# Editing an antibody against a Bradyrhizobium plasmid stabilization protein

The surface this antibody Fv covers is mostly helical, with the target's N-terminal strand alongside. It belongs to a plasmid stabilization protein from Bradyrhizobium, and it mixes hydrophobic side chains with charged and polar ones.

Target sequence: MILLSRDAVEDVERLRIFLDRANPEAARRALALIWTGIERLQDFPALGMPTEDPDIRQIVLRFGASGYIVRYAILPETGNVLVTRVWHGREARV

Starting antibody: VH: EVQLVESGGGLVQPGGSLRLSCAASGYYLWIVKTNWVRQAPGKGLEWMGWINFFIDKIIYADSVKGRFTFSLDTSKSTAYLQMNSLRAEDTAVYYCARGNFRSSLDYWGQGTLVTVSS VL: DIQMTQSPSSLSASVGDRVTITCKASQNIDNWLAWYQQKPGKAPKALIYSANKLQSGVPYRFSGSGSGTDFTLTISSLQPEDFATYYCQQTGSDPLTFGQGTKVEIK

Backbone model:
């Protein structure tokens, strides 16, 4: 099962508003990419690369010249995936 | 706590229209699929479709396509089912249910009865 | 569209019995299958997702197995509160489709 934290929901809302203002059609494609990327974690929870936090993994989703970062944890008691953050590009998380 | 509450059911004549509401609380309605499922008296469950605001997509079951419309009002945390050209075979309890990607319909409302009769 | 066929349509059992319900898909659905319990006058309740994963708060006497086209819901020791109708659903491909239901009754 996949859960989104409040922070992850707010991240996606902020990204949607920003992208929709710049290019509504690109926004739709980017959100679909994020949805599909998160959905794959149901089959492959360990798909993401380790981060500096041993409890947090991330996937990088390429979108044209940019991309999106989805950070998540695998909850040990349930095996559920908790999406914690969604960011634009690698540089945005630094 | 996640909750869904349907409302707007009632008695309606054939050819009539009715709008059902699904008030959601304890989660953000626009980041998940909202499914509509109906059950005729003494019958099984019938999936009617879903709306996914996140990716701006709606899927309808063939049995309701063209007559029924799904929508969301994210400011009110409410999903709507507009039913037009109602028929006697549309008589059922109507449920809204939250989807979690490909898992299951994990939370359901209590249902609202629609009766289409002369 | 993917047809879901449950067997049996109904069964009678006693408290403490092991109950097995099967669900067959008309084509491969991998593990994208859910099971629901419905009591009269109530909404369905999710029991199992992804064929064999227990929904939160569901008793361990419920288990699911299978992949591809053939799936099984098992209740290891039937309790009084388990008399209900059970539905399978494929969740992998639109349109989503339910089985016709299996009614579990008191013997």
């Amino acid at each position: 099962m996949i859960l989104l934290s409040r922070d992850a929901v707010e991240d996606v809302e902020r990204l949607r508003i920003f992208l929709d203002r710049a290019n509504p059609e690109a926004a739709r494609r980017a959100l679909a990419l994020i949805w599909t990327g998160i959905e794959r974690l149901q089959d492959f929870p360990a798909l993401g690369m380790p981060t500096e936090d041993p409890d947090i993994r991330q996937i990088v989703l390429r979108f044209g010249a940019s991309g999106y970062i989805v950070r998540y944890a695998i909850l040990p008691e349930t095996g559920n995936v908790l999406v914690t953050r969604v960011w634009h590009g690698r540089e945005a998380r630094v | 706590e996640v909750q869904l509450v349907e409302s707007g059911g009632g008695l309606v004549q054939p050819g009539g229209s009715l709008r059902l509401s699904c008030a959601a609380s304890g989660y953000y309605l626009w980041i998940v699929k909202t499914n509509w499922v109906r059950q005729a008296p003494g019958k099984g469950l019938e999936w009617m479709g879903w709306i996914n605001f996140f990716i701006d997509k709606i899927i309808y079951a063939d049995s309701v396509k063209g007559r029924f419309t799904f929508s969301l009002d994210t400011s009110k945390s409410t999903a709507y089912l507009q039913m037009n050209s109602l028929r006697a075979e549309d008589t059922a309890v109507y449920y809204c249910a939250r989807g979690n990607f490909r898992s299951s319909l994990d939370y359901w409302g209590q249902g609202t009865l629609v009766t289409v009769s002369s | 569209d993917i047809q879901m066929t449950q067997s049996p349509s109904s069964l009678s059992a006693s408290v403490g019995d092991r109950v097995t319900i099967t669900c067959k898909a008309s084509q491969n659905i991998d593990n994208w299958l859910a099971w629901y319990q419905q009591k009269p006058g109530k909404a369905p309740k999710a029991l199992i997702y992804s064929a064999n994963k227990l929904q939160s708060g569901v008793p361990y006497r419920f288990s699911g197995s299978g992949s591809g086209t053939d799936f099984t819901l098992t209740i290891s020791s039937l309790q009084p509160e388990d008399f209900a109708t059970y539905y399978c659903q494929q969740t992998g491909s639109d349109p989503l489709t339910f089985g016709q239901g299996t009614k579990v009754e008191i013997k």

All structures and binding effects described here are computed, and none is measured. Antibody residues carry HC (heavy chain) or LC (light chain), and unprefixed residues belong to the target. Numbering is sequential along each chain. Each step edits the parent sequence, meaning the best design so far, and is compared with it.

## Step 1: LC W32R

LC Trp32 rests against Gln42 and Asp43. Is binding preserved with arginine in its place?

Prediction: No, it is reduced. Arginine forms a salt bridge with Asp43 but gives up the packing, and HC Arg102 loses its backbone hydrogen bond to Gln42. An aromatic face seems more useful here than an added charge.

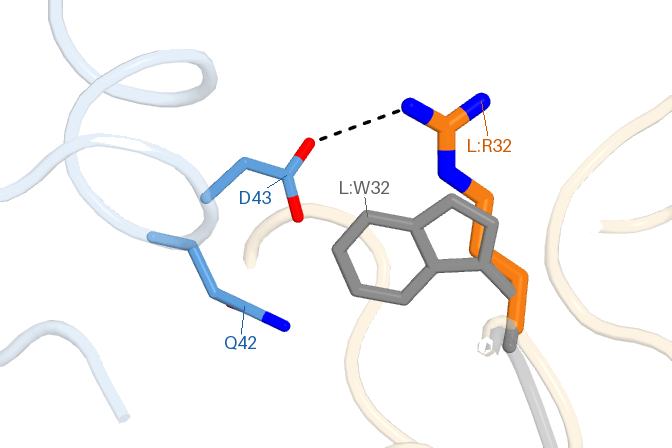
LC W32R beside Gln42 and Asp43, with the old side chain gray, the new one orange and target residues blue. Only one of the repeated predictions is pictured each time, with dashes for its possible hydrogen bonds; the discussion ignores those that don't recur across predictions.

## Step 2: HC N100W and F101L

HC Asn100 touches Met1 and hydrogen-bonds to the Ile2 backbone, while HC Phe101 lies against Ile2, Trp35, Ile38 and Glu39. Do tryptophan and leucine sacrifice binding strength?

Prediction: Yes, strength is sacrificed. Tryptophan keeps the backbone bond and reaches Leu4 and Trp35, but leucine trades Ile38 for Gln42. Poorer filling near Ile38 may matter, though the edits cannot be separated.

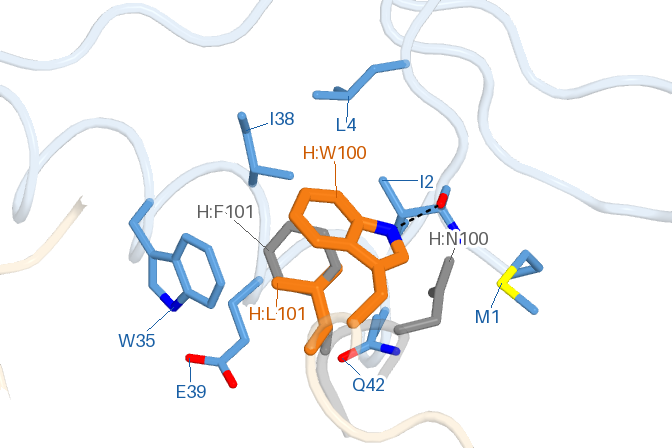
HC N100W and F101L near Ile2, Leu4, Trp35 and Ile38.

## Step 3: HC F54W

HC Phe54, in CDR-H2, sits among Val12, Leu31 and Trp35. Can you say whether tryptophan makes the antibody attach better?

Prediction: Yes, it attaches better, and the edit joins the parent sequence. Tryptophan keeps those contacts, adds Leu4 and Ile38, and hydrogen-bonds to the Leu31 backbone. Its larger ring probably fills this hydrophobic hollow more completely, while offering an NH that phenylalanine lacks.

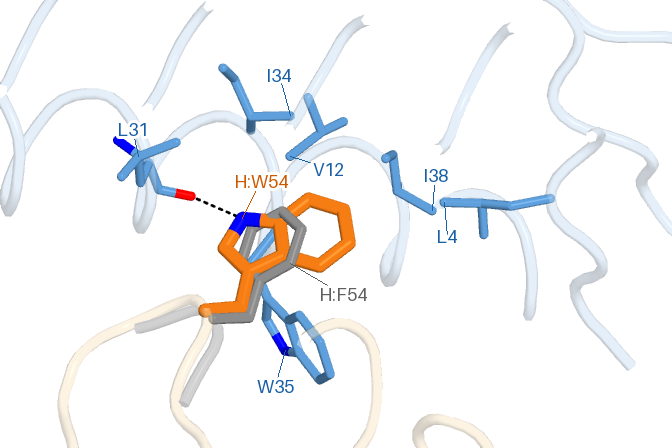
HC F54W among Leu4, Val12, Leu31, Trp35 and Ile38.

## Step 4: HC W54Y and N100V

HC Trp54 now occupies that hollow, and HC Asn100 bonds to the Ile2 backbone. Do tyrosine and valine impair binding?

Prediction: Yes, severely. No reliable bound arrangement emerges, so contacts cannot explain the loss. Burying a tyrosine hydroxyl could be costly, as could removing the asparagine's hydrogen bond.

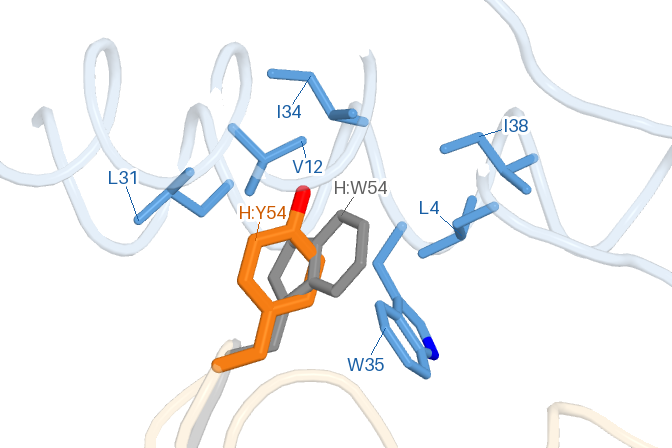
HC W54Y with Val12, Leu31 and Trp35.

## Step 5: HC R102S

HC Arg102, in CDR-H3, forms salt bridges with Glu39 and Asp43, and its backbone bonds to Gln42. Is serine likely to make the antibody stickier?

Prediction: No, likely far less sticky. The backbone bond survives, but the salt bridges vanish and HC Trp54 loses Leu4 and Leu31. This acidic patch appears to favor a long, positive side chain.

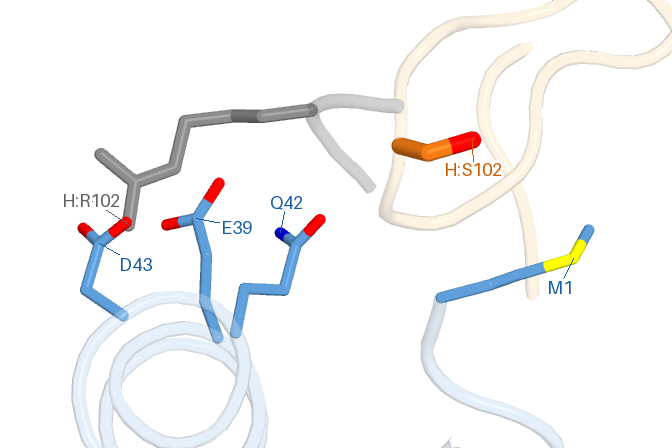
HC R102S facing Glu39, Gln42 and Asp43.

## Step 6: HC S103T and LC Y49F

HC Ser103 hydrogen-bonds to Gln42. LC Tyr49, in the framework, touches Met1 and hydrogen-bonds to Asn80. Do threonine and phenylalanine weaken binding?

Prediction: Yes, they do. Each new residue touches Met1, but neither retains its predecessor's hydrogen bond. Either missing bond could account for the decline.

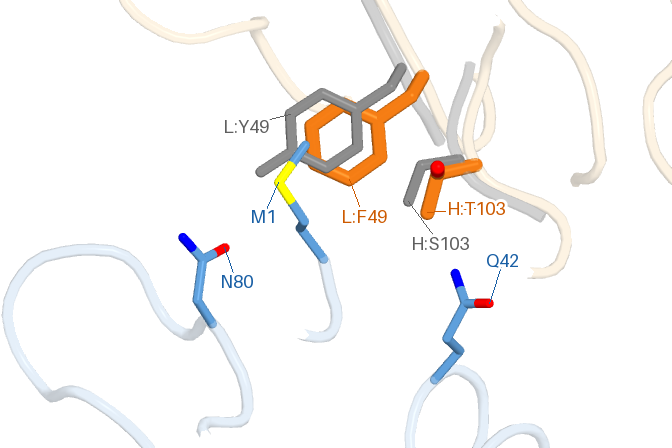
HC S103T and LC Y49F near Met1, Gln42 and Asn80.

## Step 7: HC I55M, F101I and R102K

HC Ile55 touches Ala32 and Trp35, HC Phe101 spans Ile2 and the Trp35 helix, and HC Arg102 pairs with Glu39 and Asp43. Is binding preserved with methionine, isoleucine and lysine?

Prediction: No, it is reduced. Methionine keeps only Trp35, isoleucine keeps only Ile2, and lysine finds no lasting partner. Conserving chemical class evidently need not conserve fit, although no single edit can be blamed.

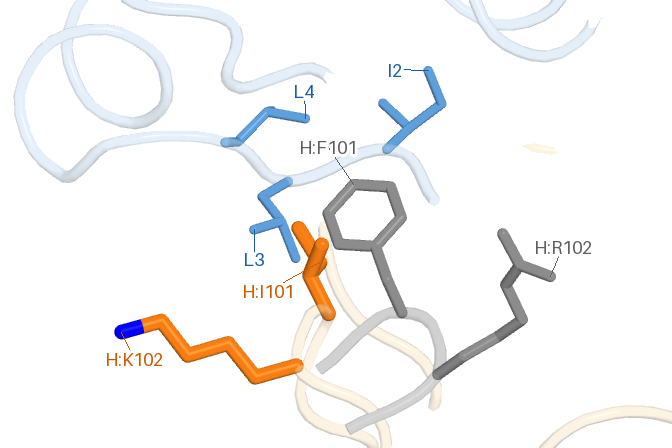
HC F101I and R102K near Ile2, Leu3 and Leu4, with the old antibody laid onto the new pose.

## Step 8: HC S103H

HC Ser103 offers its small hydroxyl to Gln42. Does histidine sacrifice binding strength?

Prediction: Yes, strength drops. Histidine meets Met1 and Ile2 and bonds to the Ile2 backbone, but the Gln42 bond goes, as does the bond from HC Asn100 to Ile2. The ring seems to displace existing interactions without repaying them.

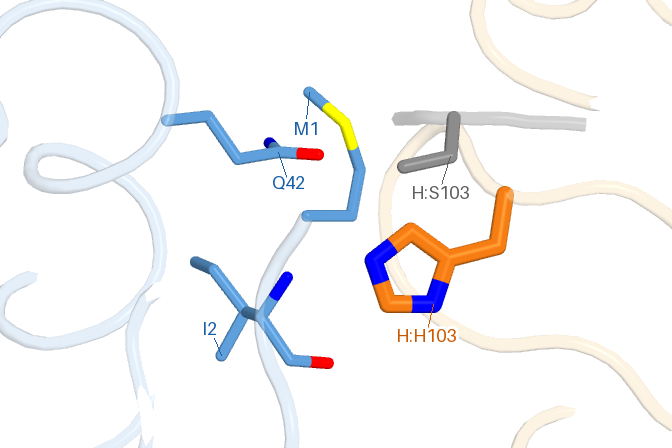
HC S103H beside Met1, Ile2 and Gln42.

## Step 9: HC Y28V and N100L

HC Tyr28, in CDR-H1, leans on Val9, and HC Asn100 bonds to the Ile2 backbone. Would you say the antibody attaches better with valine and leucine?

Prediction: Yes, it attaches better, and both edits are kept. Valine touches Val9 and Glu13, leucine reaches Trp35, and HC Trp30 and HC Ile31 gain contact with Arg16 and Val12, respectively. The added packing may outweigh the hydrogen bonds lost at HC positions 100 and 103, but each edit's share is unknown.

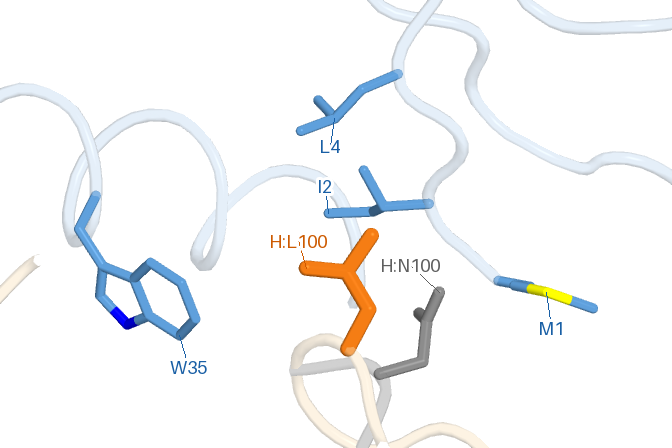
HC N100L near Ile2, Leu4 and Trp35.

## Step 10: HC R102H

HC Arg102 now pairs with Asp43, lies against Gln42 and bonds to it through its own backbone. Does histidine impair binding?

Prediction: Yes, binding is impaired. Only the packing against Gln42 remains. Histidine is shorter and mostly neutral, so it probably cannot replace the salt bridge.

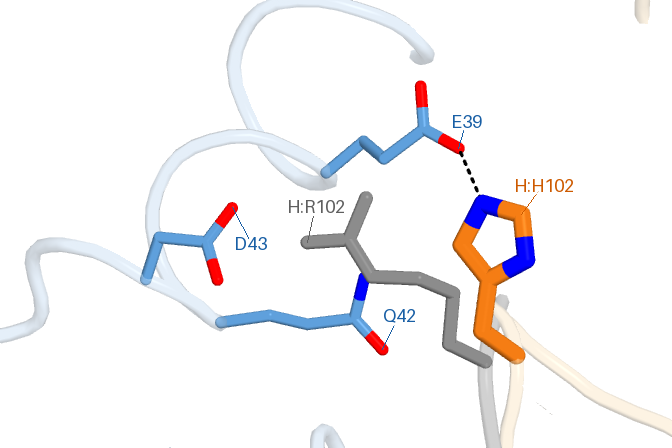
HC R102H with Glu39, Gln42 and Asp43.

## Step 11: HC I31F and F101L

HC Ile31 touches Val9 and Val12, and HC Phe101 covers Ile2, Trp35, Ile38 and Glu39. Are phenylalanine and leucine likely to make the antibody stickier?

Prediction: No, likely much less sticky. The complex is too uncertain to read contacts from. Crowding at HC position 31 and a missing ring at HC position 101 are both possible causes.

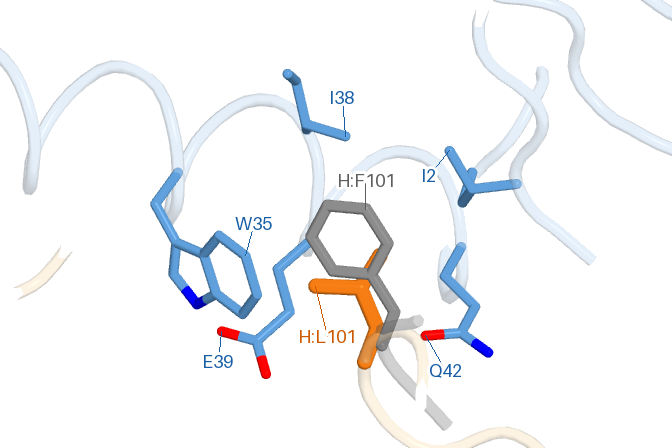
HC F101L among Ile2, Trp35, Ile38 and Glu39.

## Step 12: HC F53L

HC Phe53, in CDR-H2, lies against Arg16. Does leucine weaken binding?

Prediction: No, it strengthens it, and the edit is carried forward. The backbone of HC Leu53 hydrogen-bonds to Arg16, while HC Ile55 loses Ala32. A smaller side chain may give the target's arginine better access to the loop backbone.

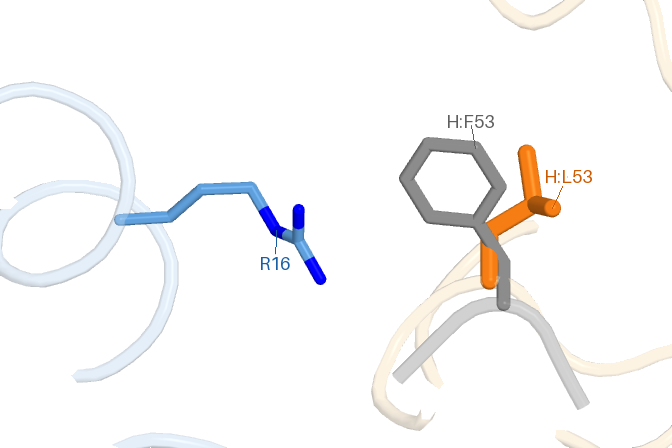
HC F53L next to Arg16.

## Step 13: HC W54E and LC Y49A

HC Trp54 fills the hollow and bonds with Leu31 and Arg16, while LC Tyr49 engages Met1 and Asn80. Is binding preserved with glutamate and alanine?

Prediction: No, it is greatly reduced, and the antibody cannot be placed with confidence. A charge among hydrophobic residues is a plausible cause, though alanine also strips away the ring and hydroxyl of LC Tyr49.

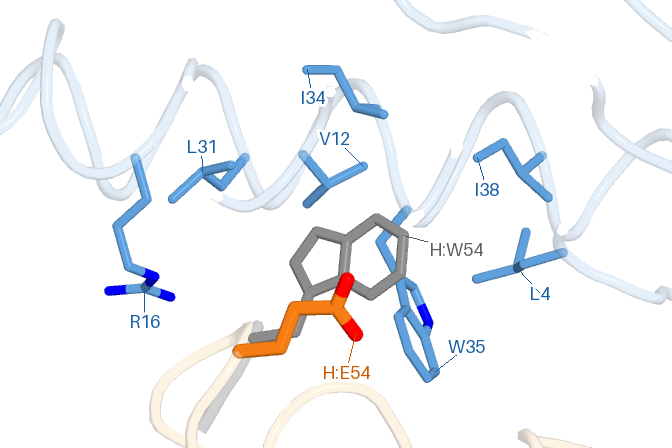
HC W54E near Val12, Leu31 and Trp35, with the variant laid onto the earlier design's pose.

## Step 14: HC W54I

HC Trp54 contacts Leu4, Val12, Leu31, Trp35 and Ile38. Does isoleucine, also hydrophobic, sacrifice binding strength?

Prediction: Yes, a great deal of it. Isoleucine reaches only Trp35, HC Lys33 and HC Asn52 lose that residue, and the bonds to Leu31 and Arg16 disappear. The hollow apparently needs size and a flat shape as well as hydrophobicity.

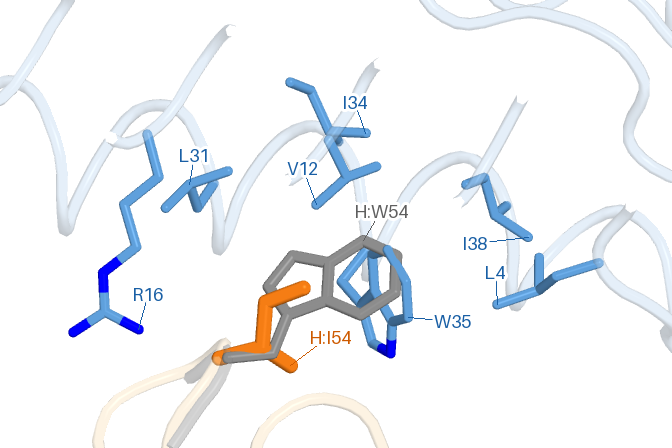
HC W54I with Val12, Arg16, Leu31 and Trp35.

## Step 15: HC W54F, LC W32Y and LC K53N

HC Trp54 sits in the hollow, LC Trp32 touches Gln42, and LC Lys53 bonds to the Thr78 backbone. Can you tell whether the antibody attaches better with phenylalanine, tyrosine and asparagine?

Prediction: No, about as before, so the parent sequence stands. Phenylalanine loses Leu4, Ile38 and the hydrogen bonds, and asparagine only grazes Thr78 and Asn80. Tyrosine gains a hydrogen bond to Asp43, though LC Asp30 comes close to that like charge. Gains and losses may cancel.

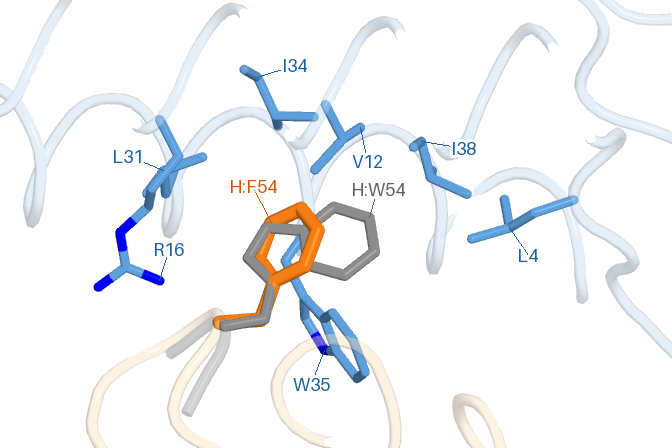
HC W54F among Leu4, Leu31, Ile34, Trp35 and Ile38.

## Step 16: HC S103N, HC S104P and LC W32Y

HC Ser103 now touches only Met1, HC Ser104 has no consistent partner, and LC Trp32 rests on Gln42. Do asparagine, proline and tyrosine impair binding?

Prediction: No, they improve it, and all three are kept. Asparagine hydrogen-bonds to both Gln42 and the Ile2 backbone, proline meets Met1, and tyrosine bonds to Asp43. This polar network probably helps, and proline may steady the loop, but the gain belongs to the set.

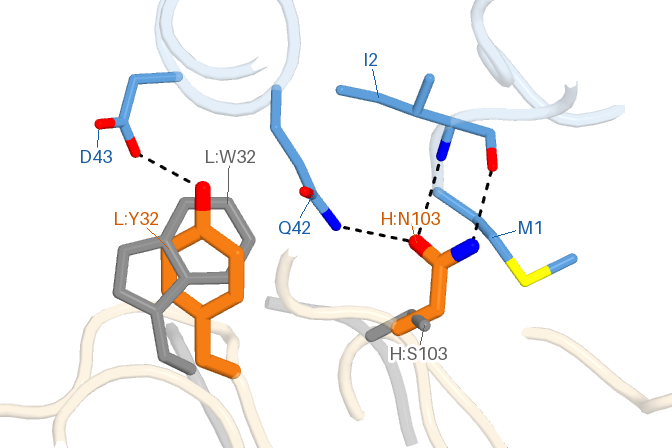
HC S103N and LC W32Y with Met1, Ile2, Gln42 and Asp43.

## Step 17: HC N103V

HC Asn103 touches Met1 and bridges Ile2 and Gln42. Is valine likely to make the antibody stickier?

Prediction: No, likely far less sticky. Valine retains Met1 but makes neither hydrogen bond. Because this edit comes alone, it suggests that the amide's bridge matters considerably.

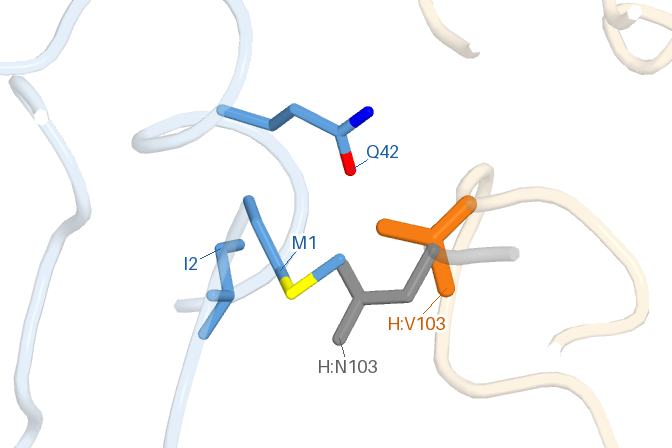
HC N103V beside Met1, Ile2 and Gln42.

## Step 18: HC W30L, R102L and N103K

HC Trp30 covers Val12, Glu13 and Arg16; HC Arg102 engages Glu39, Gln42 and Asp43; and HC Asn103 links Ile2 to Gln42. Do two leucines and a lysine weaken binding?

Prediction: Yes, sharply. There is no trustworthy structure to inspect, but the loss agrees with the earlier single edits of HC Arg102 and HC Asn103.

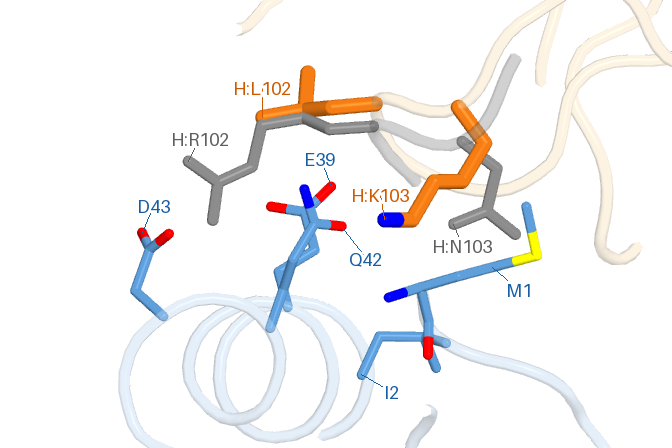
HC R102L and N103K near Ile2, Glu39, Gln42 and Asp43.

## The resulting design

The best design comes from step 16. It carries HC Y28V, F53L, F54W, N100L, S103N and S104P, together with LC W32Y. Its interface is confidently modelled, and it is predicted to bind far better than the starting antibody.

Final sequence: VH: EVQLVESGGGLVQPGGSLRLSCAASGYVLWIVKTNWVRQAPGKGLEWMGWINLWIDKIIYADSVKGRFTFSLDTSKSTAYLQMNSLRAEDTAVYYCARGLFRNPLDYWGQGTLVTVSS VL: DIQMTQSPSSLSASVGDRVTITCKASQNIDNYLAWYQQKPGKAPKALIYSANKLQSGVPYRFSGSGSGTDFTLTISSLQPEDFATYYCQQTGSDPLTFGQGTKVEIK

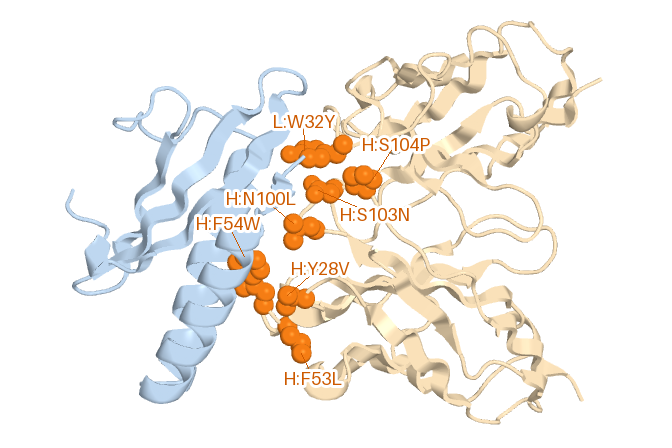
The final complex, with the target pale blue, the antibody pale orange and side chains that differ from the start as orange spheres.

## What does this target want from a binder?

The predictions favor a large aromatic at HC position 54, preferably tryptophan, in the hollow lined by Leu4, Val12, Leu31, Trp35 and Ile38. They also favor arginine at HC position 102, facing Glu39 and Asp43, and asparagine at HC position 103, bridging Ile2 and Gln42. Beside Arg16, leucine does better than phenylalanine at HC position 53. Single edits support all these choices.

Support is less direct for HC Val28, HC Leu100, HC Pro104 and LC Tyr32, and for retaining HC Trp30, HC Phe101 and LC Tyr49, because it comes from combined edits.

The predictions argue against a smaller, nonaromatic residue in the hollow, against removing the positive charge opposite the acidic patch or the amide beside Gln42, and against exchanging the ring at LC position 32 for arginine.